Side-chain changes in a nanobody against the RNF149 PA domain

The starting design was a 115-residue nanobody, modelled with all three CDR loops against the PA domain of the human E3 ubiquitin-protein ligase RNF149. Every structure and binding verdict here came from prediction rather than measurement.

Target sequence: SSPKEGAHGLVGVPWAPGGDLEGCAPDTRFFVPEPGGRGAAPWVALVARGGCTFKDKVLVAARRNASAVVLYNEERYGNITLPMSHAGTGNIVVIMISYPKGREILELV

Starting nanobody: QLQLVESGGGLVQAGGSMRLSCAASRNIRYYLMGWHRQAPGKQRELVAKILRRLKYYADSVKGRFTISRDNTKNTVYLQMNSLKVEDTAVYYCAAIEFSGTTNYWGQGTQVTVSS

Here is the predicted structure of the unmutated complex.
């Protein structure tokens, strides 16, 4: 199924340079599929749990102008999602999903 | 546990081409796969990486190297064209789970580019 409620059809993944999938390094850049020739299209950051705080990941993604952050759990937790508690990260929507759901969203990249 | 085995290295003349292969012991569909290299006296550096259809190349190899994958054979390739002496290094295959927490490395394959 499509995660239409949490995504705008553009999904960005942490990508450069030498970055991990957790989106923790302050200089993390995201690969975002081309928006079809329309200036800055809204996109959501898809980041893995771990490595740093949820707030850190949100701040990194927000610095790169993501509209929302989708965090996915580790494979070992199966369909279990994370309990969500995020301190005021501004106007960025944060969504917590399971590992299998994260894989489904990756298919949109 | 994922095992990675590189092959395809050897001696090649400058300007030549070579293809490296990295065979994985299990399905690599959702792994971030990459090639790194370490030249004598230098630190290991990222050369290229691939996740699904997304590809990344270091500036030093853009336009000359191409990373690809064949999921039916659980294999990742690095096609190296227009080789330079500066490309001489041990090339390592690496894999990172989609969760981002576990890294796997191959043992490396030597590439030597002679002038």
């Amino acid at each position: 199924s499509s995660p239409k409620e949490g995504a705008h059809g553009l999904v960005g993944v942490p990508w450069a340079p030498g970055g991990d999938l957790e989106g923790c390094a302050p200089d993390t850049r995201f690969f975002v599929p081309e928006p079809g020739g329309r200036g800055a299209a809204p996109w959501v950051a898809l980041v893995a749990r771990g490595g740093c705080t949820f707030k850190d990941k949100v701040l990194v993604a927000a610095r790169r102008n993501a509209s929302a952050v989708v965090l996915y759990n580790e494979e070992r937790y199966g369909n279990i999602t994370l309990p969500m508690s995020h301190a005021g990260t501004g106007n960025i929507v944060v969504i917590m999903i399971s590992y299998p759901k994260g894989r489904e969203i990756l298919e949109l990249v | 546990q994922l095992q990675l085995v590189e092959s395809g290295g050897g001696l090649v003349q400058a300007g030549g081409s070579m293809r490296l292969s990295c065979a994985a012991s299990r399905n690599i569909r959702y792994y971030l796969m990459g090639w790194h290299r370490q030249a004598p006296g230098k630190q290991r550096e990222l050369v290229a990486k691939i996740l699904r259809r997304l590809k990344y190349y270091a500036d030093s190899v853009k336009g000359r190297f191409t990373i690809s994958r064949d999921n039916t054979k659980n294999t990742v390739y690095l096609q190296m064209n227009s080789l330079k002496v500066e490309d001489t290094a041990v090339y390592y295959c690496a894999a990172i789970e989609f969760s981002g927490t576990t890294n796997y490395w191959g043992q490396g394959t030597q590439v030597t580019v002679s002038s």

Numbering runs sequentially along each chain, without an antibody scheme. The binder's Leu32, Lys49, Leu51, Leu54 and Tyr56 gathered around target Trp15, a loop residue. Binder Phe98 lay against target Tyr72 and the helical residues Tyr99, Gly102, Arg103 and Leu106, while binder Arg29, Tyr30 and Arg52 reached target Glu107.

The first trial changed serine 99 to glycine in CDR3, where the serine only grazed the target around Glu75. The change appeared to improve predicted binding, and this design became the incumbent, the best so far and the base for further changes. Gly99 made a backbone-to-backbone hydrogen bond with target Glu75, and binder Glu97 gained contact with target Tyr99. Losing the side chain probably let the loop settle closer.

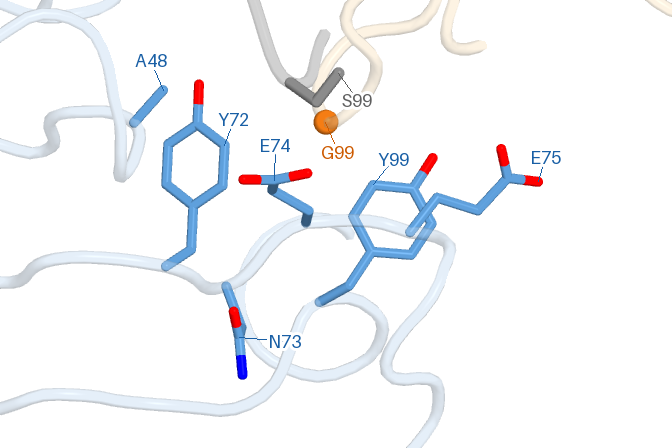
Serine 99 to glycine, with the old residue gray, the new one orange, and target residues including Tyr72, Glu75 and Tyr99 blue. Only one of the repeated predictions is pictured each time, with dashes for its possible hydrogen bonds; a bond that most other predictions lack is treated as absent in the text.

Trial 2 changed tyrosine 56 to aspartate and glutamate 97 to proline. The tyrosine had rested on target Trp15 and Pro17; the glutamate hydrogen-bonded to target Tyr99 but sat near the like-charged Glu75. The pair probably made the binder inferior to the incumbent in predicted binding, and was dropped. Asp56 hydrogen-bonded to target Trp15, while Pro97 hardly reached the target. Relief of the repulsion may not have repaid the lost packing.

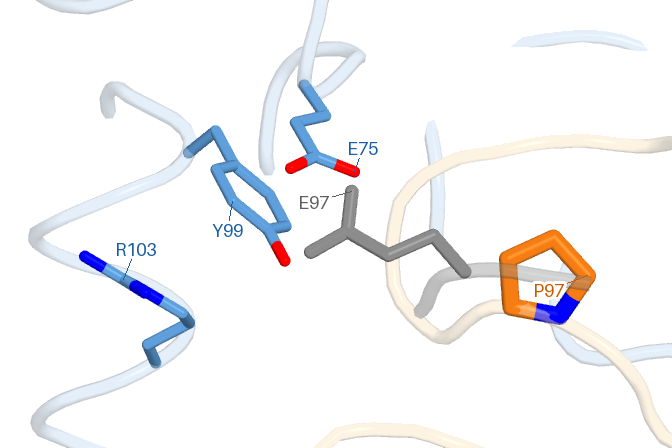
Glutamate 97 to proline, beside target Glu75, Tyr99 and Arg103.

Trial 3 changed arginine 52 to leucine, lysine 55 to isoleucine, isoleucine 96 to arginine and asparagine 103 to glutamine. Arg52 had a salt bridge with target Glu107, Lys55 a backbone hydrogen bond to target Trp15, and the others no lasting contact. The resulting binder was predicted to grip more tightly, and became the incumbent. Arg96 lay against target Leu21 and paired with Glu22, Leu52 kept the packing on target Leu106 and Glu107, and Ile55 kept the backbone bond. The new salt bridge was a plausible cause, though this trial could not separate the four.

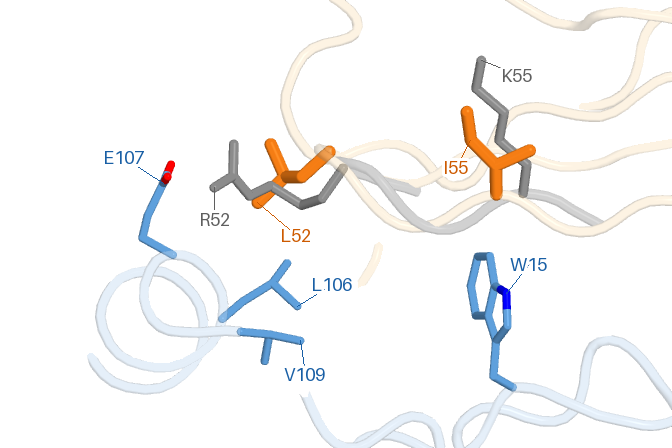
Arginine 52 to leucine and lysine 55 to isoleucine, with target Trp15, Leu106 and Glu107.

Trial 4 changed arginine 29 to glutamate, tyrosine 30 to phenylalanine, leucine 52 to valine and glutamate 97 to proline. The first three had touched target Glu107, the last target Glu75 and Tyr99. The set appeared to leave predicted binding about the same, and was not kept. Polar bonds to target Glu107 vanished and Glu29 brought a like charge near it, but removing the repulsion at target Glu75 may have compensated.

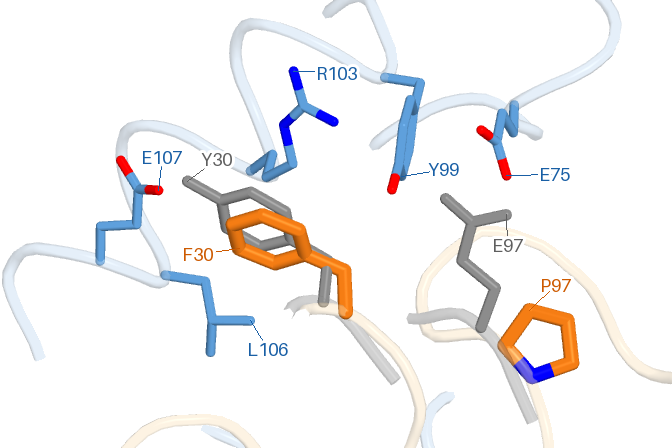
Tyrosine 30 to phenylalanine and glutamate 97 to proline, with target Glu75, Arg103 and Glu107.

Trial 5 changed tyrosine 30 to leucine and glycine 99 to lysine, replacing a ring against target Arg103 and Glu107 and the backbone partner of target Glu75. In predicted binding, the result was far inferior to the incumbent. No reliable pose emerged; perhaps lysine could not fit where glycine had.

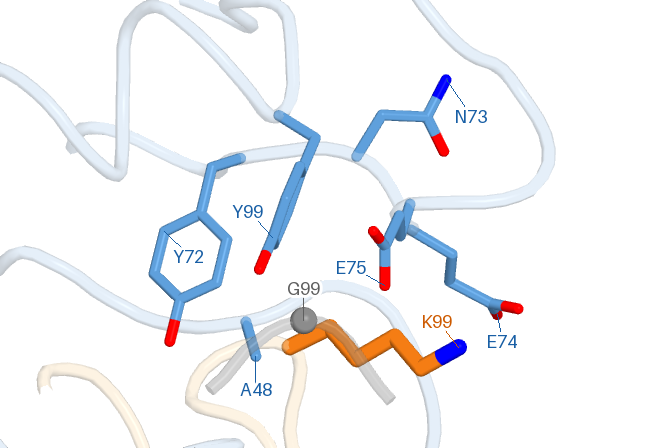
Glycine 99 to lysine, near target Tyr72, Glu75 and Tyr99.

Trial 6 changed tyrosine 56 to glutamate, arginine 96 to tryptophan, glutamate 97 to lysine and threonine 101 to serine. The old residues had met target Trp15, Glu22, Tyr99 and, faintly, Glu74, respectively. This binder was expected to hold far more loosely than the incumbent. Its placement was too uncertain for contacts to explain why.

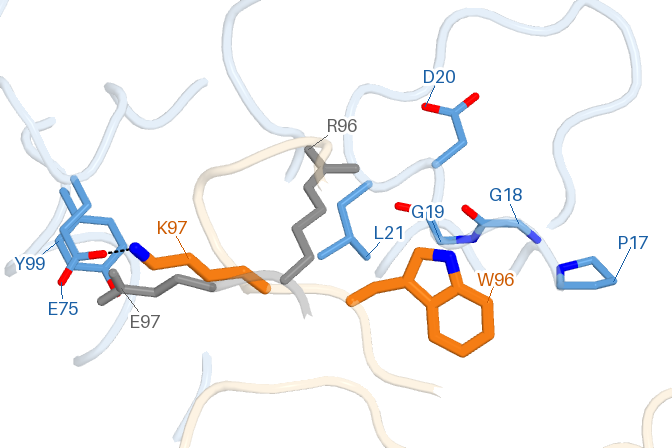
Arginine 96 to tryptophan and glutamate 97 to lysine, with target Leu21, Glu75 and Tyr99.

Trial 7 again changed tyrosine 56 to aspartate and glutamate 97 to proline, the former touching target Trp15, the latter target Glu75 and Tyr99. This time the pair appeared to improve predicted binding, and both were carried forward. Asp56 stayed against target Trp15, the repulsion at Glu75 disappeared, and binder Leu32 and framework Leu46 gained packing on target Gly19 and Pro17. Unlike in trial 2, binder Leu54 kept its contact with target Trp15. The changes from trial 3 may have let the interface accommodate the pair.

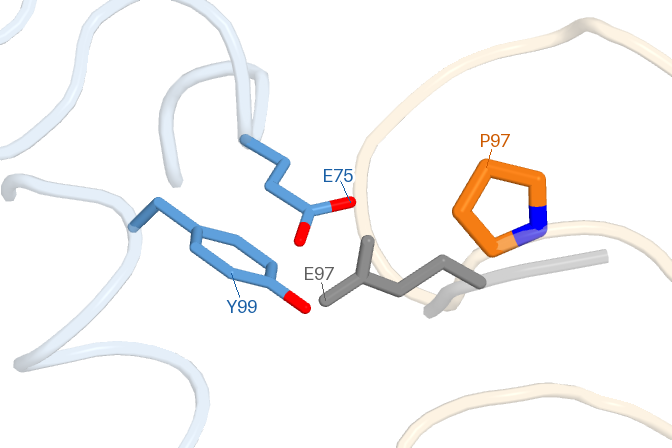
Glutamate 97 to proline, beside target Glu75 and Tyr99.

Trial 8 changed leucine 51 to tryptophan, leucine 52 to valine, proline 97 to asparagine and glycine 99 to lysine. Both leucines had touched target Leu106, the proline brushed target Leu21, and the glycine bonded to target Glu75. Modelled binding fell far below the incumbent's, with no dependable pose. Crowding at positions 51 or 99 was a possible cause.

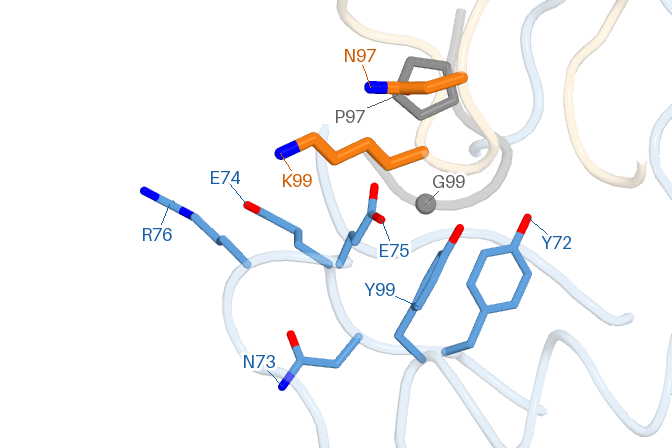
Glycine 99 to lysine and proline 97 to asparagine, near target Tyr72, Glu75 and Tyr99.

Trial 9 changed arginine 96 to alanine and glycine 99 to isoleucine, replacing the partners of target Glu22 and Glu75. With both made, the predicted grip was much looser and the pose unresolved. Alanine cannot form a salt bridge, and branched isoleucine may have obstructed the backbone's approach.

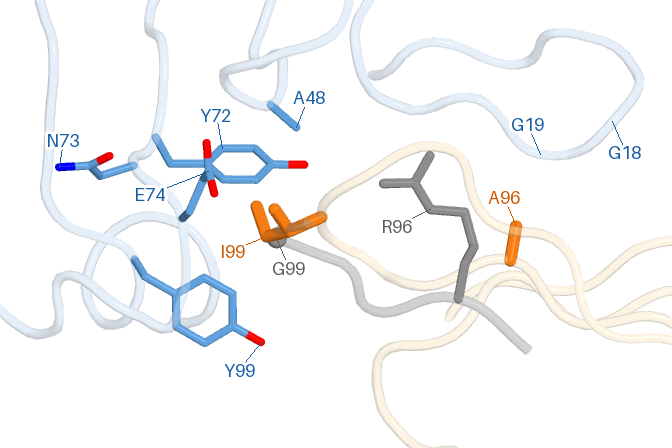
Glycine 99 to isoleucine and arginine 96 to alanine, with target Gly19, Tyr72 and Tyr99.

Trial 10 changed only arginine 29 to glutamate, at a CDR1 salt bridge with target Glu107. The reversal appeared to have essentially no effect on predicted binding, so the incumbent stayed. Glu29 made no lasting contact, suggesting that the bridge had contributed little, as is common for solvent-exposed ion pairs.

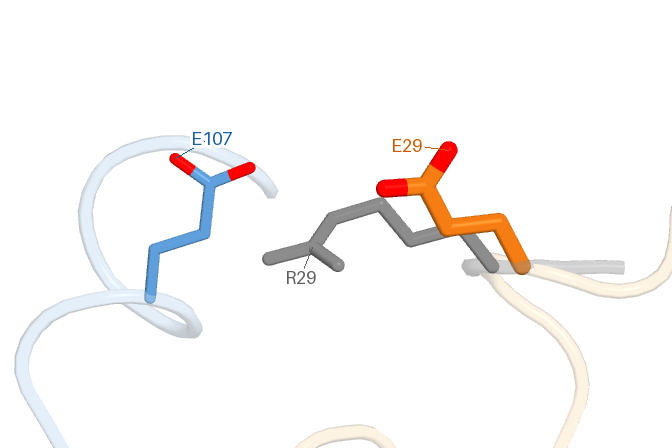
Arginine 29 to glutamate, with target Glu107.

Trial 11 changed glycine 99 to serine, restoring the original residue opposite target Glu75. In predicted binding, this made the design inferior to the incumbent. Ser99 bonded to the Glu75 backbone and touched target Tyr99, but the backbone-to-backbone bond was gone, and binder Phe98 lost its packing on that tyrosine. Even a small side chain seemed to disturb the loop's fit.

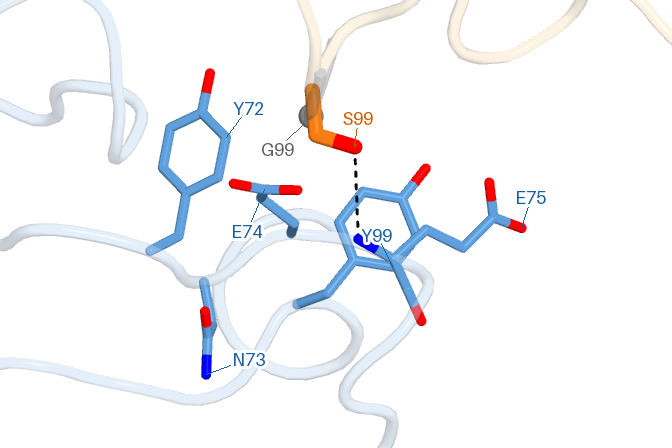
Glycine 99 to serine, near target Tyr72, Glu75 and Tyr99.

Trial 12 changed tyrosine 30 to glutamate, leucine 32 to arginine, isoleucine 50 to valine and leucine 52 to tryptophan. Tyr30 and Leu52 had leaned on target Glu107, and Leu32 on target Trp15, which Ile50 only skimmed. The computed hold was far weaker, with no trustworthy pose. Putting charges at two packing positions may have been costly.

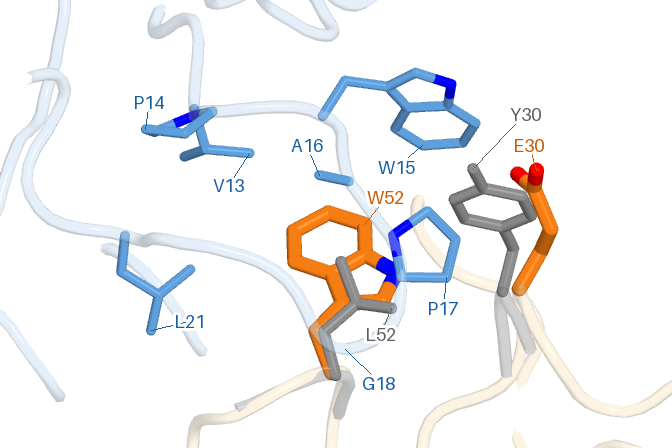
Leucine 52 to tryptophan and tyrosine 30 to glutamate, with the old binder overlaid on the new pose near target Trp15, Pro17 and Leu21.

Trial 13 changed tyrosine 30 to glutamine and arginine 96 to histidine. The tyrosine had contacted target Arg103 and Glu107, the arginine target Leu21 and Glu22. The pair appeared to impair predicted binding severely. Without a settled pose, losing the ring and the salt bridge together was only a likely explanation.

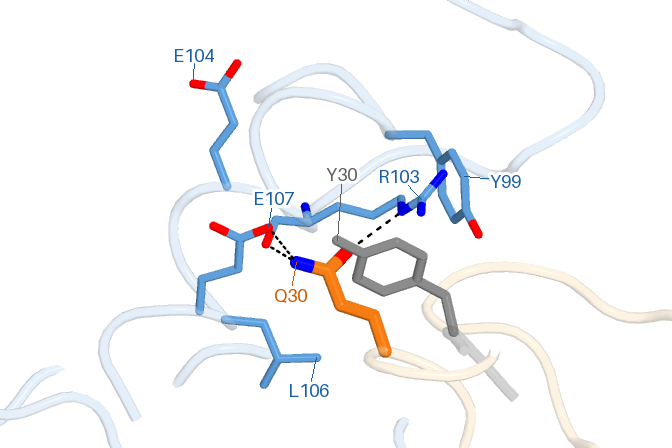
Tyrosine 30 to glutamine, with target Arg103, Leu106 and Glu107.

Trial 14 changed arginine 96 to lysine and glycine 99 to tyrosine, at the contacts with target Glu22 and Glu75. The design was predicted to be a much poorer binder than the incumbent and could not be placed reliably. Since lysine kept the charge, the bulky tyrosine was the stronger suspect.

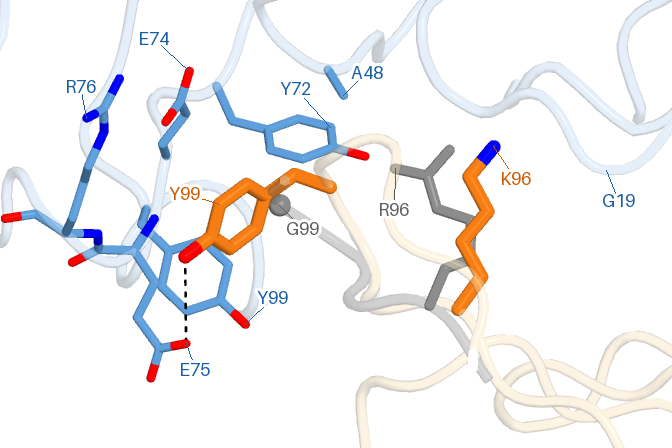
Glycine 99 to tyrosine and arginine 96 to lysine, with target Gly19, Tyr72 and Glu75.

Trial 15 changed leucine 54 to lysine in CDR2, where the leucine nestled against target Trp15, Phe31 and Val109. With this change, the binder was expected to grip far more loosely. Lys54 still touched both rings but lost Val109, and binder Leu51 came away from target Leu106. This hydrophobic patch probably tolerated a charge poorly.

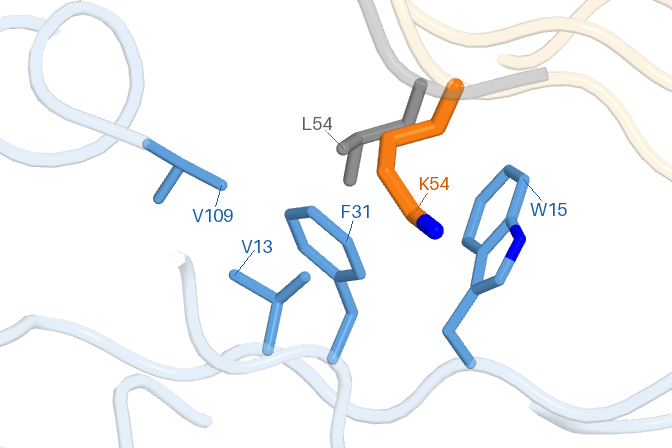
Leucine 54 to lysine, among target Val13, Trp15, Phe31 and Val109.

Trial 16 changed leucine 32 to glutamine and glycine 99 to leucine. Leu32 had touched target Trp15 and Gly19, and Gly99 target Glu75. Together they appeared to weaken predicted binding greatly, leaving no credible pose. Added polarity at 32, bulk at 99, or both could have been responsible.

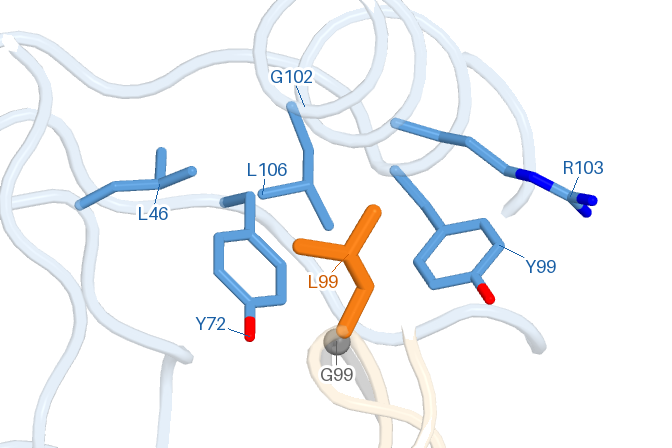
Glycine 99 to leucine, with the old binder overlaid on the new pose near target Tyr72, Tyr99 and Leu106.

Trial 17 changed arginine 96 to tryptophan, at the contact with target Leu21 and Glu22. Predicted binding was inferior to the incumbent's. Trp96 spread over target Gly19, Asp20 and Leu21, but the extra packing apparently could not replace the salt bridge.

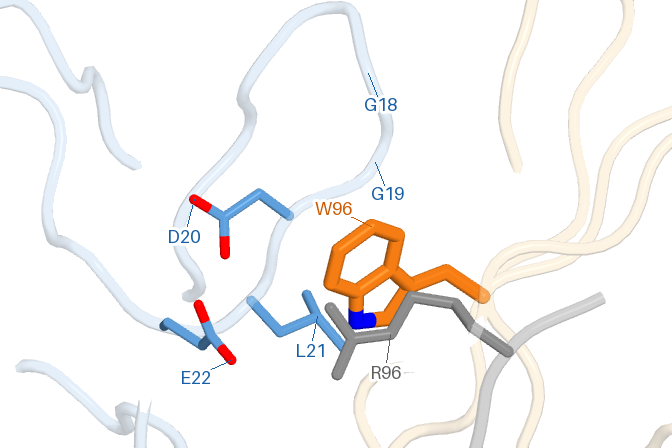
Arginine 96 to tryptophan, along target Gly18 through Glu22.

The best design was the one from trial 7, carrying Leu52, Ile55, Asp56, Arg96, Pro97, Gly99 and Gln103. It was predicted to bind far better than the start, with moderate confidence in the modelled interface.

Final nanobody: QLQLVESGGGLVQAGGSMRLSCAASRNIRYYLMGWHRQAPGKQRELVAKILLRLIDYADSVKGRFTISRDNTKNTVYLQMNSLKVEDTAVYYCAARPFGGTTQYWGQGTQVTVSS

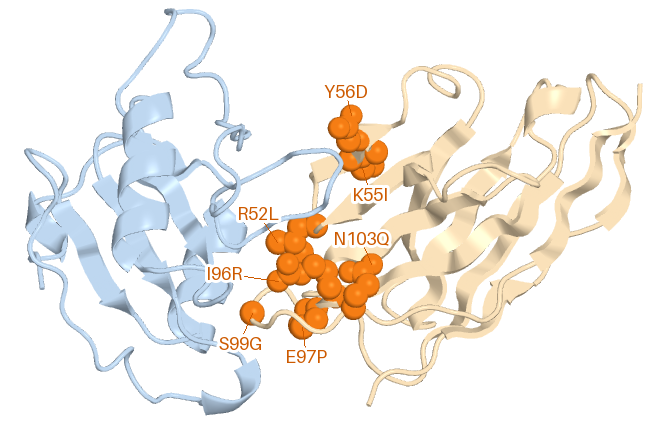
The final complex, with the target pale blue, the binder pale orange and the side chains that differ from the start as orange spheres.

Overall, the predictions favored hydrophobic binder residues around target Trp15, most clearly Leu54, alongside Leu32 and Leu51. In CDR3 they favored arginine at 96 to reach target Glu22, and glycine at 99 to meet the backbone of target Glu75. Binder Phe98 and Tyr30 supplied aromatic packing against the target's helical face, though Phe98 was never varied and Tyr30 never alone. Asp56 with Pro97 helped only in the later background, and Arg29 seemed dispensable. The things to avoid, by these predictions, were a charge like lysine's at 54, giving up the salt bridge at 96, and adding a side chain at 99.